# Side-chain replacements in a minibinder against a Deinococcales phosphotransferase

The site on this Deinococcales phosphotransferase posed a problem of mixed chemistry. Aromatic and aliphatic side chains lay among acidic and basic ones, on helices and on loops with polar backbone groups. A binder had to cover the nonpolar surface while compensating the polar groups from which it displaced water.

Target sequence: MSDAFLILGAPAAGKSTVARALTRRFTRGVHIPVDDVRHMVTSGLVDMSFEISDHLLAQLALAHEAAALMARTYTRGGFTVALDDFWFGAQPEADYTRVLGPDLHLVLLRPQRAAALARLAARGTDGDSFRPLLEQAIAFVDDELERHPKTGWHVIDSTRLTVEETVDAILHATGVQPR

The starting design was a three-helix minibinder of 77 residues: EETAEEFLERILRRAPELSERYSRMVDRGDVSAEADRLFLELMVIFYGAFYFAERFGDDGSDEAALEDFYRRVQRQR

A model of the two together, with the target as the first chain:
Amino acid sequence: MSDAFLILGAPAAGKSTVARALTRRFTRGVHIPVDDVRHMVTSGLVDMSFEISDHLLAQLALAHEAAALMARTYTRGGFTVALDDFWFGAQPEADYTRVLGPDLHLVLLRPQRAAALARLAARGTDGDSFRPLLEQAIAFVDDELERHPKTGWHVIDSTRLTVEETVDAILHATGVQPR
Amino acid sequence: EETAEEFLERILRRAPELSERYSRMVDRGDVSAEADRLFLELMVIFYGAFYFAERFGDDGSDEAALEDFYRRVQRQR
């Protein structure tokens, strides 16, 4: 059975780019962007919004299961798989490990906070309006990881890393050798 | 009707409140759908912050950037 990776991160954390680059390190690789799986719904798609509904949560669960089954199909076929998804809830791996088992490599990408803050600082007054919200986002992620340690997860701080260096860190942390 | 600036101010007040509520639920072992809803709500809000930090408005005023953020948070597709 080939390896599977679940790569989570905040929106715009580069998780899809990293997941795709990771799979390209292998002779046989598949990238599964889970939000694209959710968007295969052509009628009745529940929009992701500030007010989160039970209907949205149900559609997210369907997408998790469908993506995990797709990943299992390819790993049984000899492909290395990387799924990427939102960091969803306190146990974001639950739907995936139910299908893929305990050998799924769990990777969490921290936001590129220093780069984001530097970009805002470079904007001066234009960036100042959003700086407090970005700082709250950074604080929330830091507090969450400190208060609720993600045992079994590989937490990667990509703040000073390129995409390829982030992939190297994932392979090092998981002990997986590209073949 | 709420302006983009009023929306941002409301979100800045609400986000810490939501964060504290979520953390208390998880601290007591509550991993229910309600806890997941709060976490996702926070991540949608924070998505806007990181998206804005990565992108600056094409014609670059604080008003245009706030309006763009407001529209993206209201329309996540």
């Amino acid at each position: 059975m080939s390896d599977a990776f679940l790569i989570l991160g905040a929106p715009a954390a580069g998780k899809s780019t990293v997941a795709r680059a990771l799979t390209r390190r292998f002779t046989r690789g598949v990238h599964i962007p889970v939000d694209d799986v959710r968007h295969m719904v052509t009628s009745g798609l529940v929009d992701m919004s500030f007010e989160i509904s039970d209907h949205l949560l149900a559609q997210l669960a369907l997408a998790h299961e469908a993506a995990a089954l797709m990943a299992r199909t390819y790993t049984r076929g000899g492909f290395t798989v990387a799924l990427d998804d939102f960091w969803f809830g306190a146990q974001p791996e639950a739907d995936y490990t139910r299908v893929l088992g305990p050998d799924l490599h769990l990777v969490l990408l921290r936001p590129q906070r220093a780069a984001a803050l530097a970009r805002l600082a470079a904007r001066g007054t234009d960036g100042d309006s959003f700086r407090p919200l970005l700082e709250q986002a950074i604080a929330f992620v830091d507090d969450e990881l400190e208060r609720h340690p993600k045992t079994g997860w590989h937490v990667i701080d990509s703040t000073r890393l390129t995409v390829e260096e982030t992939v190297d860190a994932i392979l090092h942390a998981t002990g997986v050798q590209p073949r | 009707e709420e302006t983009a600036e009023e929306f941002l101010e409301r979100i800045l007040r609400r986000a810490p409140e939501l964060s504290e509520r979520y953390s208390r639920m998880v601290d007591r072992g509550d991993v229910s759908a309600e806890a997941d809803r709060l976490f996702l709500e926070l991540m949608v809000i924070f998505y806007g912050a990181f998206y804005f930090a990565e992108r600056f408005g094409d014609d670059g005023s604080d008003e245009a950037a706030l309006e763009d953020f407001y529209r993206r948070v209201q329309r996540q597709r």

All structures and outcomes described here were computational predictions, untested by experiment. Each round made one or more replacements in the working design, the best binder up to that point, and was judged against it.

Round 1. Y47->R/F50->N/Q76->S/R77->Q left predicted performance essentially unchanged. In binder helix 2, R47 lay against target P11 as the tyrosine had. N50 gave up a largely hydrophobic patch, including target L134, A137 and I138, for contact with target A12 and a hydrogen bond to the P11 backbone. In the binder's tail, S76 lost target M48, while position 77 had no steady partner before or after. Gains and losses may have cancelled, and the starting design was retained.

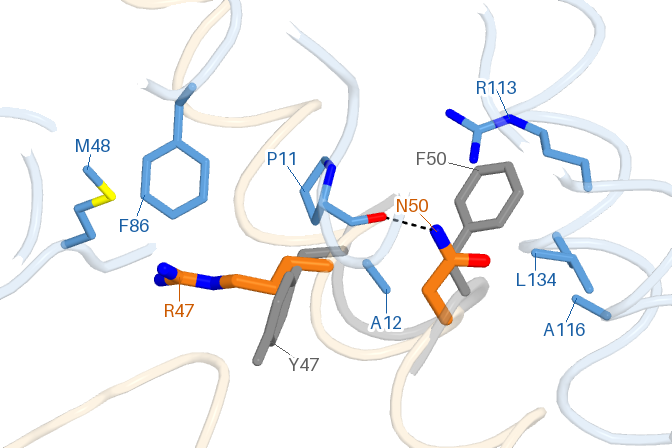
F50->N and Y47->R near target P11, A12, F86 and L134, with old side chains gray, new ones orange and target residues blue. The close-ups each come from a single predicted structure, whose polar contacts are dashed; some don't hold up in repeat predictions, and the text doesn't count them.

Round 2. A15->D produced a large predicted loss and was discarded. The alanine, in binder helix 1, had only grazed target Q136. The variant could not be placed on the target with confidence, so no new contacts were available to explain the result. Aspartate's poor helix propensity, or the cost of burying its charge, may have contributed.

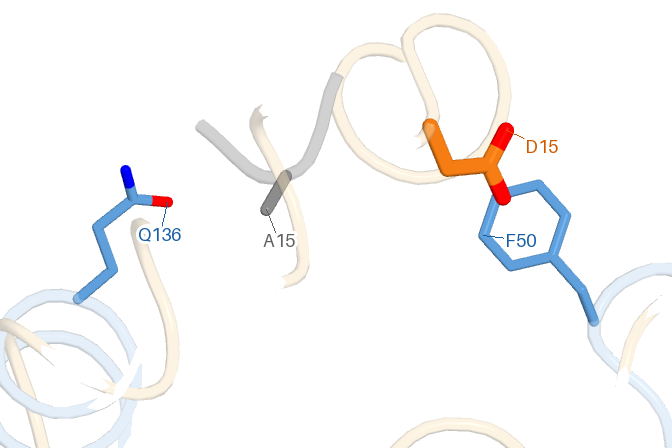
A15->D near target F50 and Q136, with the variant laid onto the earlier design's pose.

Round 3. Y47->R/D62->E outperformed the starting design in silico. Binder R47 kept target P11 and also reached F86. In helix 3, D62 had touched target D126 and hydrogen-bonded to S129, whereas the longer E62 bonded to the target G127 backbone, despite lying near the like charge of D126. Binder F56 also gained contact with that aspartate. The altered reach of either side chain could have helped, and both entered the working design.

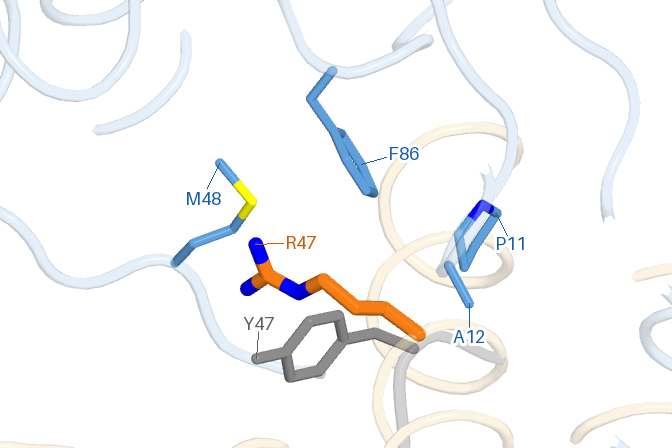
Y47->R with target P11, A12, M48 and F86.

Round 4. L12->D/F52->Y gave a predicted loss, and the pair was not kept. Binder L12, in helix 1, had rested against target P132 and L133, which the aspartate only skimmed. In helix 2, Y52 retained target F130 but lost L120. Trading leucine for a short, charged side chain beside nonpolar surface was a plausible cause, although this round did not separate the replacements.

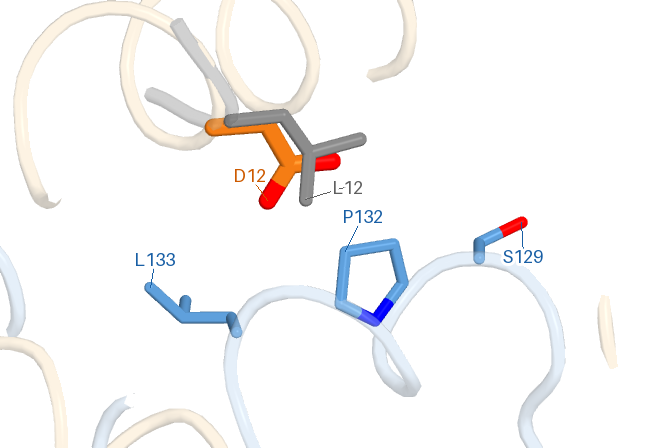
L12->D near target S129, P132 and L133, with the old binder laid onto the new pose.

Round 5. With F46->L/R55->K, the binder underperformed in silico, so the working design stood. Binder F46, in the middle of helix 2, had spanned target L133, Q136, A137 and F140, while leucine reached only A137 and F140. Neither arginine nor lysine at binder position 55 engaged the target steadily. Reduced coverage of the target helix was therefore the likelier explanation, though it was not tested alone.

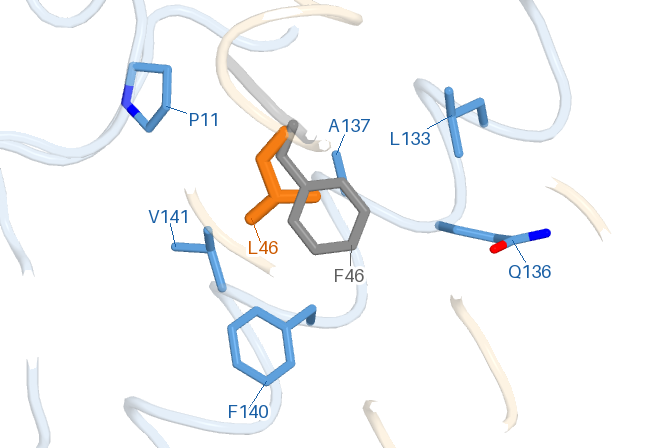
F46->L beside target L133, Q136, A137 and F140.

Round 6. A53->Y resulted in a predicted loss and was set aside. Near the end of binder helix 2, alanine had touched target A116. Tyrosine instead met target L120, R123, G127 and L134, with a backbone hydrogen bond to R123. The binder shifted, its R47 forming a salt bridge with target D35, while its V26, L40 and M43 lost target H148, F86 and W87, respectively. In this background, accommodating the ring apparently cost more than it returned.

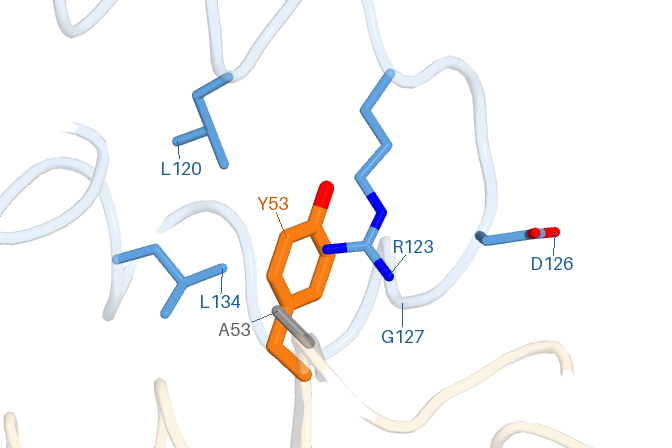
A53->Y among target L120, R123, G127 and L134, with the old binder superposed on the new pose.

Round 7. S19->R/V44->Q/F46->L/F56->Y underperformed by a wide margin in silico. In binder helix 1, R19 gained a hydrogen bond to target Q136 and a salt bridge with D143, and Y56, in a binder loop, bonded to the backbone of target D126 and G127. However, binder L46 again lost target L133 and Q136, and Q44 put a polar amide where valine had met target M48 and S49. The added polar bonds may have failed to offset poorer nonpolar packing. None of the replacements was kept.

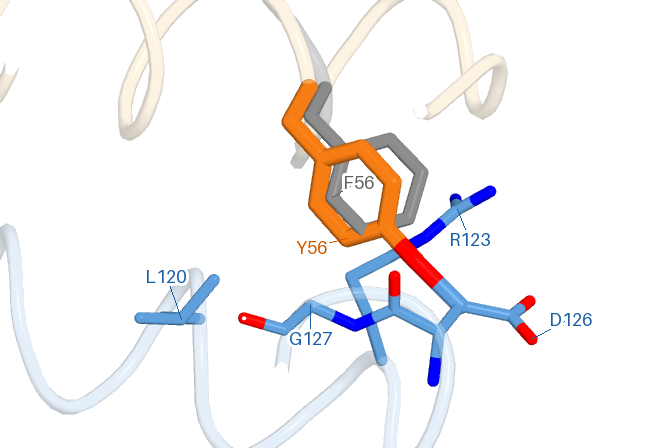
F56->Y with target L120, R123, D126 and G127.

Round 8. E41->A/A53->Y/F69->W/R75->A yielded a predicted gain and became the working design. Binder Y53 left target A116 for L120, G127, F130 and L134. In helix 3, the larger W69 kept target F130 and L133 and added M48, which binder F7 and I11 also reached as the pose shifted. Binder A41 still touched target I52, and A75 gave up a marginal contact with S49. Because Y53 alone had been unfavorable, its companions probably either supplied the gain or allowed a pose that suited the ring.

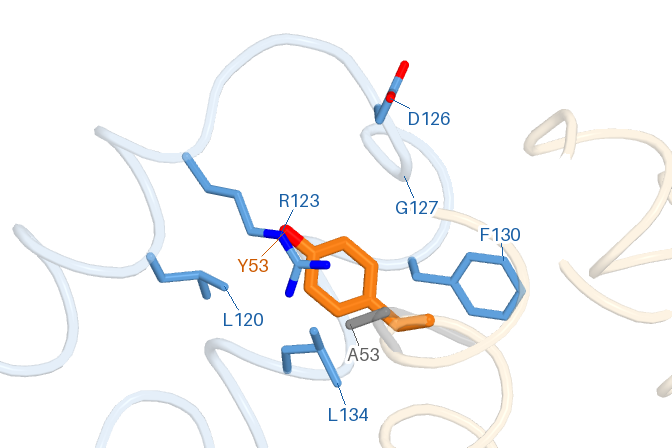
A53->Y among target L120, G127, F130 and L134, with the old binder laid onto the new pose.

Round 9. R37->E caused a large predicted loss and was rejected. Binder R37, early in helix 2, had hydrogen-bonded to the backbone of target I52, a residue that glutamate scarcely reached. A carboxylate cannot replace arginine as a donor to a backbone carbonyl. The charge reversal may also have been unfavorable near target D54, the arginine's salt-bridge partner in the starting design.

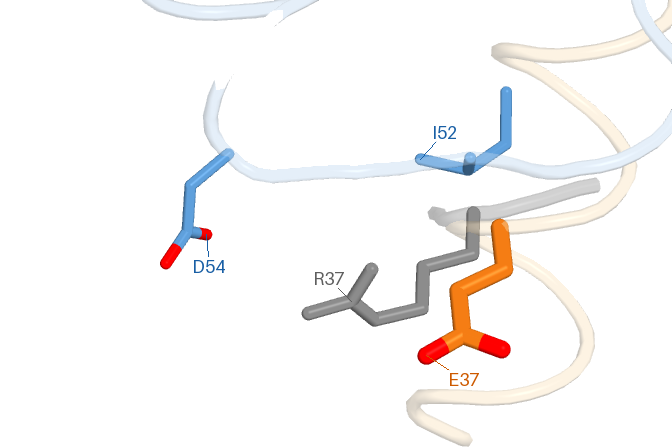
R37->E near target I52 and D54.

Round 10. L8->E/R55->A fell far below the working design in silico and was dropped. In binder helix 1, E8 hydrogen-bonded to target S129, which leucine had simply touched, and also met F130. Binder R55 had by then acquired a salt bridge with target D36, and alanine removed it. The pose moved, taking binder F7 and I11 off target M48. Either the missing ion pair or the disturbed helix 1 packing could have been responsible.

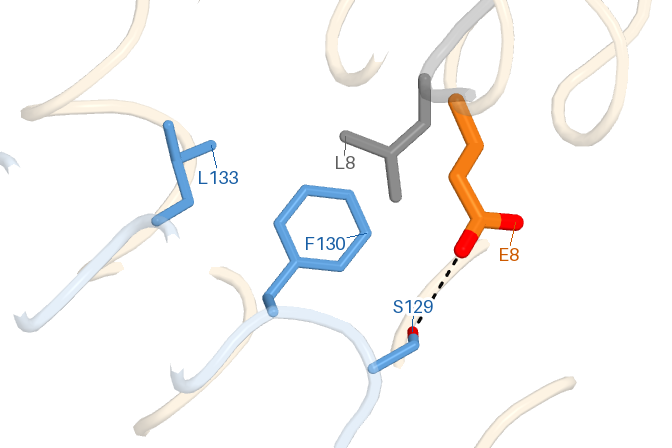
L8->E with target S129, F130 and L133.

Round 11. For L12->D/Q76->S, the predicted loss was large, and neither was carried forward. Binder D12 again made only glancing contact with target P132 and L133. In the tail, Q76 had been hydrogen-bonding to the backbone of target D47 and M48, which the shorter serine hardly reached, and the pose shifted. Glutamine had lacked those bonds when serine was tolerated in round 1, so both replacements may have been costly here.

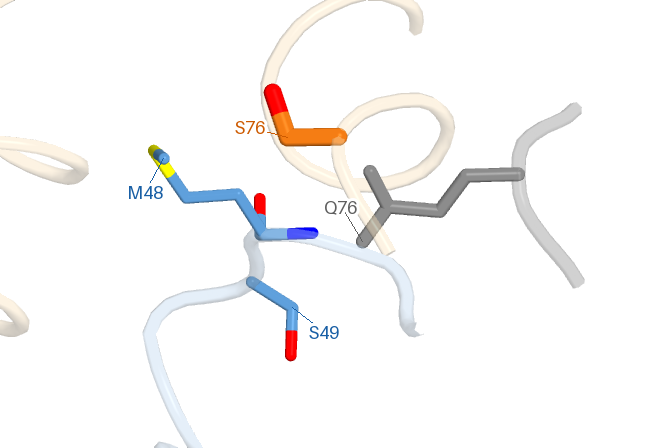
Q76->S near target M48 and S49, with the old binder overlaid on the new pose.

Round 12. F46->Y made no appreciable difference in silico, and phenylalanine stayed. Binder Y46 preserved contact with target Q136, A137 and F140, exchanged F86 for L133 and added a hydrogen bond to Q136. An accompanying shift separated binder F7 and I11 from target M48. Taken with the leucine variants, this suggested that the aromatic ring was the useful feature and that the hydroxyl offered no net benefit.

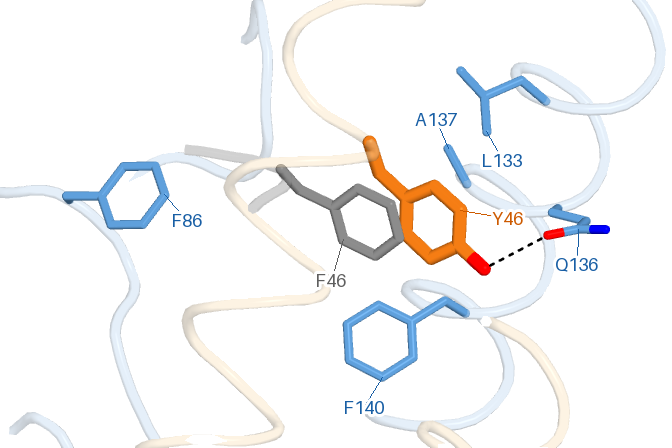
F46->Y among target F86, L133, Q136, A137 and F140.

Round 13. F39->E/D58->Y/E62->D/A65->P led to a large predicted loss and was not adopted. Binder F39, in helix 2, had covered target F88, G89, F140 and E144, but glutamate retained only the like-charged E144. In helix 3, D62 lost the hydrogen bonds to target D128 and S129, and P65 lost target F130 while introducing a residue that can distort helices. Binder Y58 gained F130 from the adjoining loop. With several plausible liabilities, no single cause could be assigned.

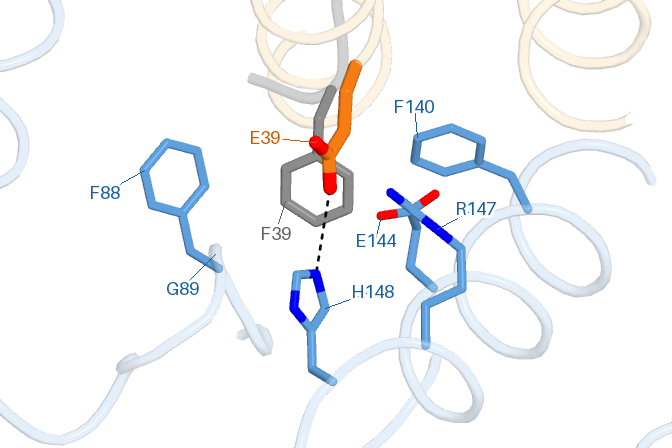
F39->E beside target F88, G89, F140 and E144.

Round 14. L18->M/A49->W strongly underperformed in silico, leaving the working design in place. In binder helix 1, methionine touched target F50 as leucine had. In helix 2, the small A49 had sat against target L133, whereas tryptophan met L134 and A137. The binder moved, its F7 and I11 losing target M48. The bulky indole probably disrupted a close fit, although an effect of M18 could not be excluded.

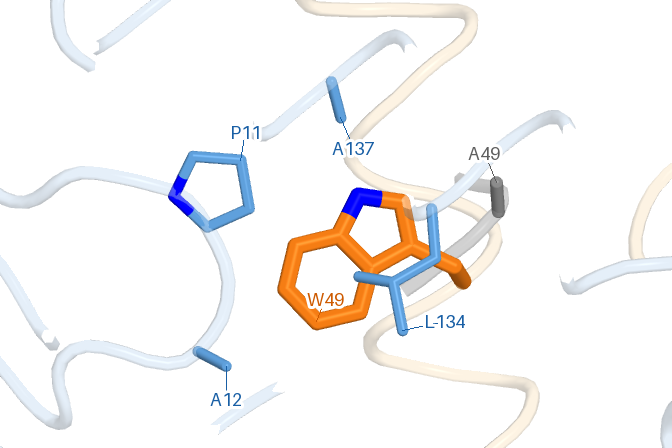
A49->W near target P11, A12, L134 and A137, with the old binder laid onto the new pose.

Round 15. R47->Q/Q76->S registered a predicted loss and was discarded. Binder R47 had formed salt bridges with target D35 and D85, albeit close to the positive R38. Neutral glutamine exchanged these for hydrogen bonds to target R38 and H39. Binder S76 bonded to the backbone of target L45 instead of D47 and M48. Losing the charge pairing may have mattered, but the simultaneous change in the tail prevented a firm attribution.

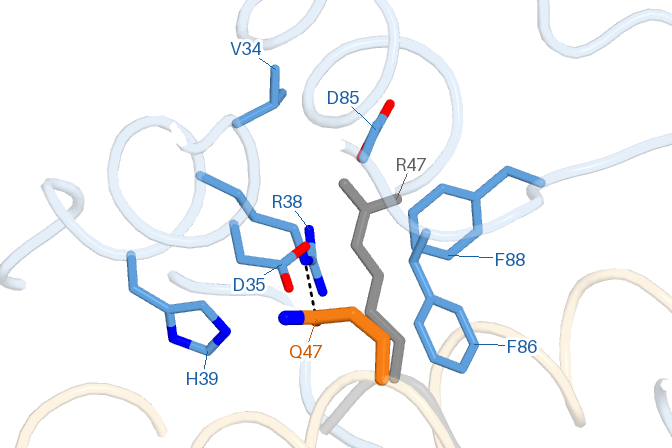
R47->Q with target D35, R38, H39, D85 and F86.

Round 16. F52->Y delivered a predicted gain and joined the working design. Both rings lay against target H39 and F130, so the local contacts did not explain the improvement. Elsewhere, binder I11 and R37 gained packing against target F50 and I52, respectively, and binder F50 lost target L134. The result pointed toward L12->D as the liability in round 4, although the background had since changed.

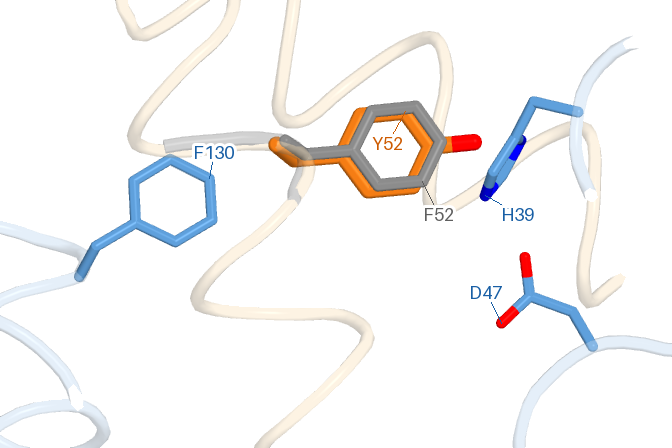
F52->Y near target H39, D47 and F130.

Round 17. F50->N/Q76->N outperformed the working design in silico and was kept. Binder N50 retained target P11 and F86 but no longer touched K15, which formed a salt bridge with binder E54. Binder N76 preserved the hydrogen bonds to the backbone of target D47 and M48. Binder R47 added contact with target L60 and a bond to the F86 backbone, while Y52 lost target H39. Removing the ring at position 50 may have made room for the new polar interactions, but neither replacement was tested alone.

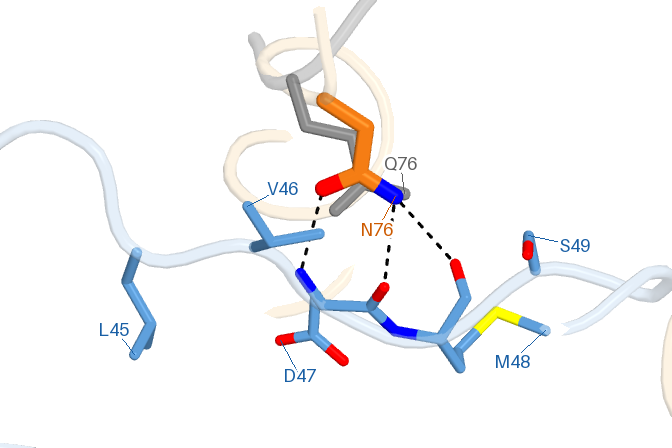
Q76->N alongside target L45, V46, D47, M48 and S49.

The design from round 17 was the best overall, with a large predicted gain over the start and a confidently modelled interface. It carried E41->A/Y47->R/F50->N/F52->Y/A53->Y/D62->E/F69->W/R75->A/Q76->N.

Final sequence: EETAEEFLERILRRAPELSERYSRMVDRGDVSAEADRLFLALMVIFRGANYYYERFGDDGSEEAALEDWYRRVQANR

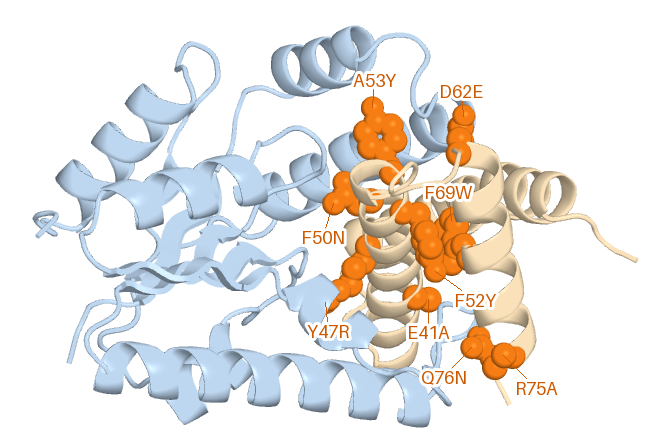
The whole final complex, with the target pale blue, the binder pale orange and side chains that differ from the start as orange spheres.

For this target, the predictions favored broad nonpolar coverage. Binder F39 and an aromatic ring at position 46 covered the surface around target F140, binder L12 met target P132 and L133, and a small residue at binder position 49 fitted against L133. Binder F7, I11 and W69 gathered around target M48. Tyrosine was preferred to phenylalanine at binder position 52, whereas Y53 featured in a gain only alongside A41, W69 and A75.

Around this core, the predictions favored polar side chains matched to their partners in charge and reach. These were binder R37 at the target I52 backbone and D54, binder R47 at target D35 and D85, binder R55 at target D36, binder E62 near target S129, and an amide at binder position 76 facing the backbone of target D47 and M48. Asparagine could replace the ring at binder position 50. The models argued against acidic residues at binder positions 15 and 37 and, less directly because other replacements accompanied them, against acids at 8, 12 and 39, leucine at 46 and tryptophan at 49. Extra local contacts did not ensure a predicted gain when established packing was lost elsewhere.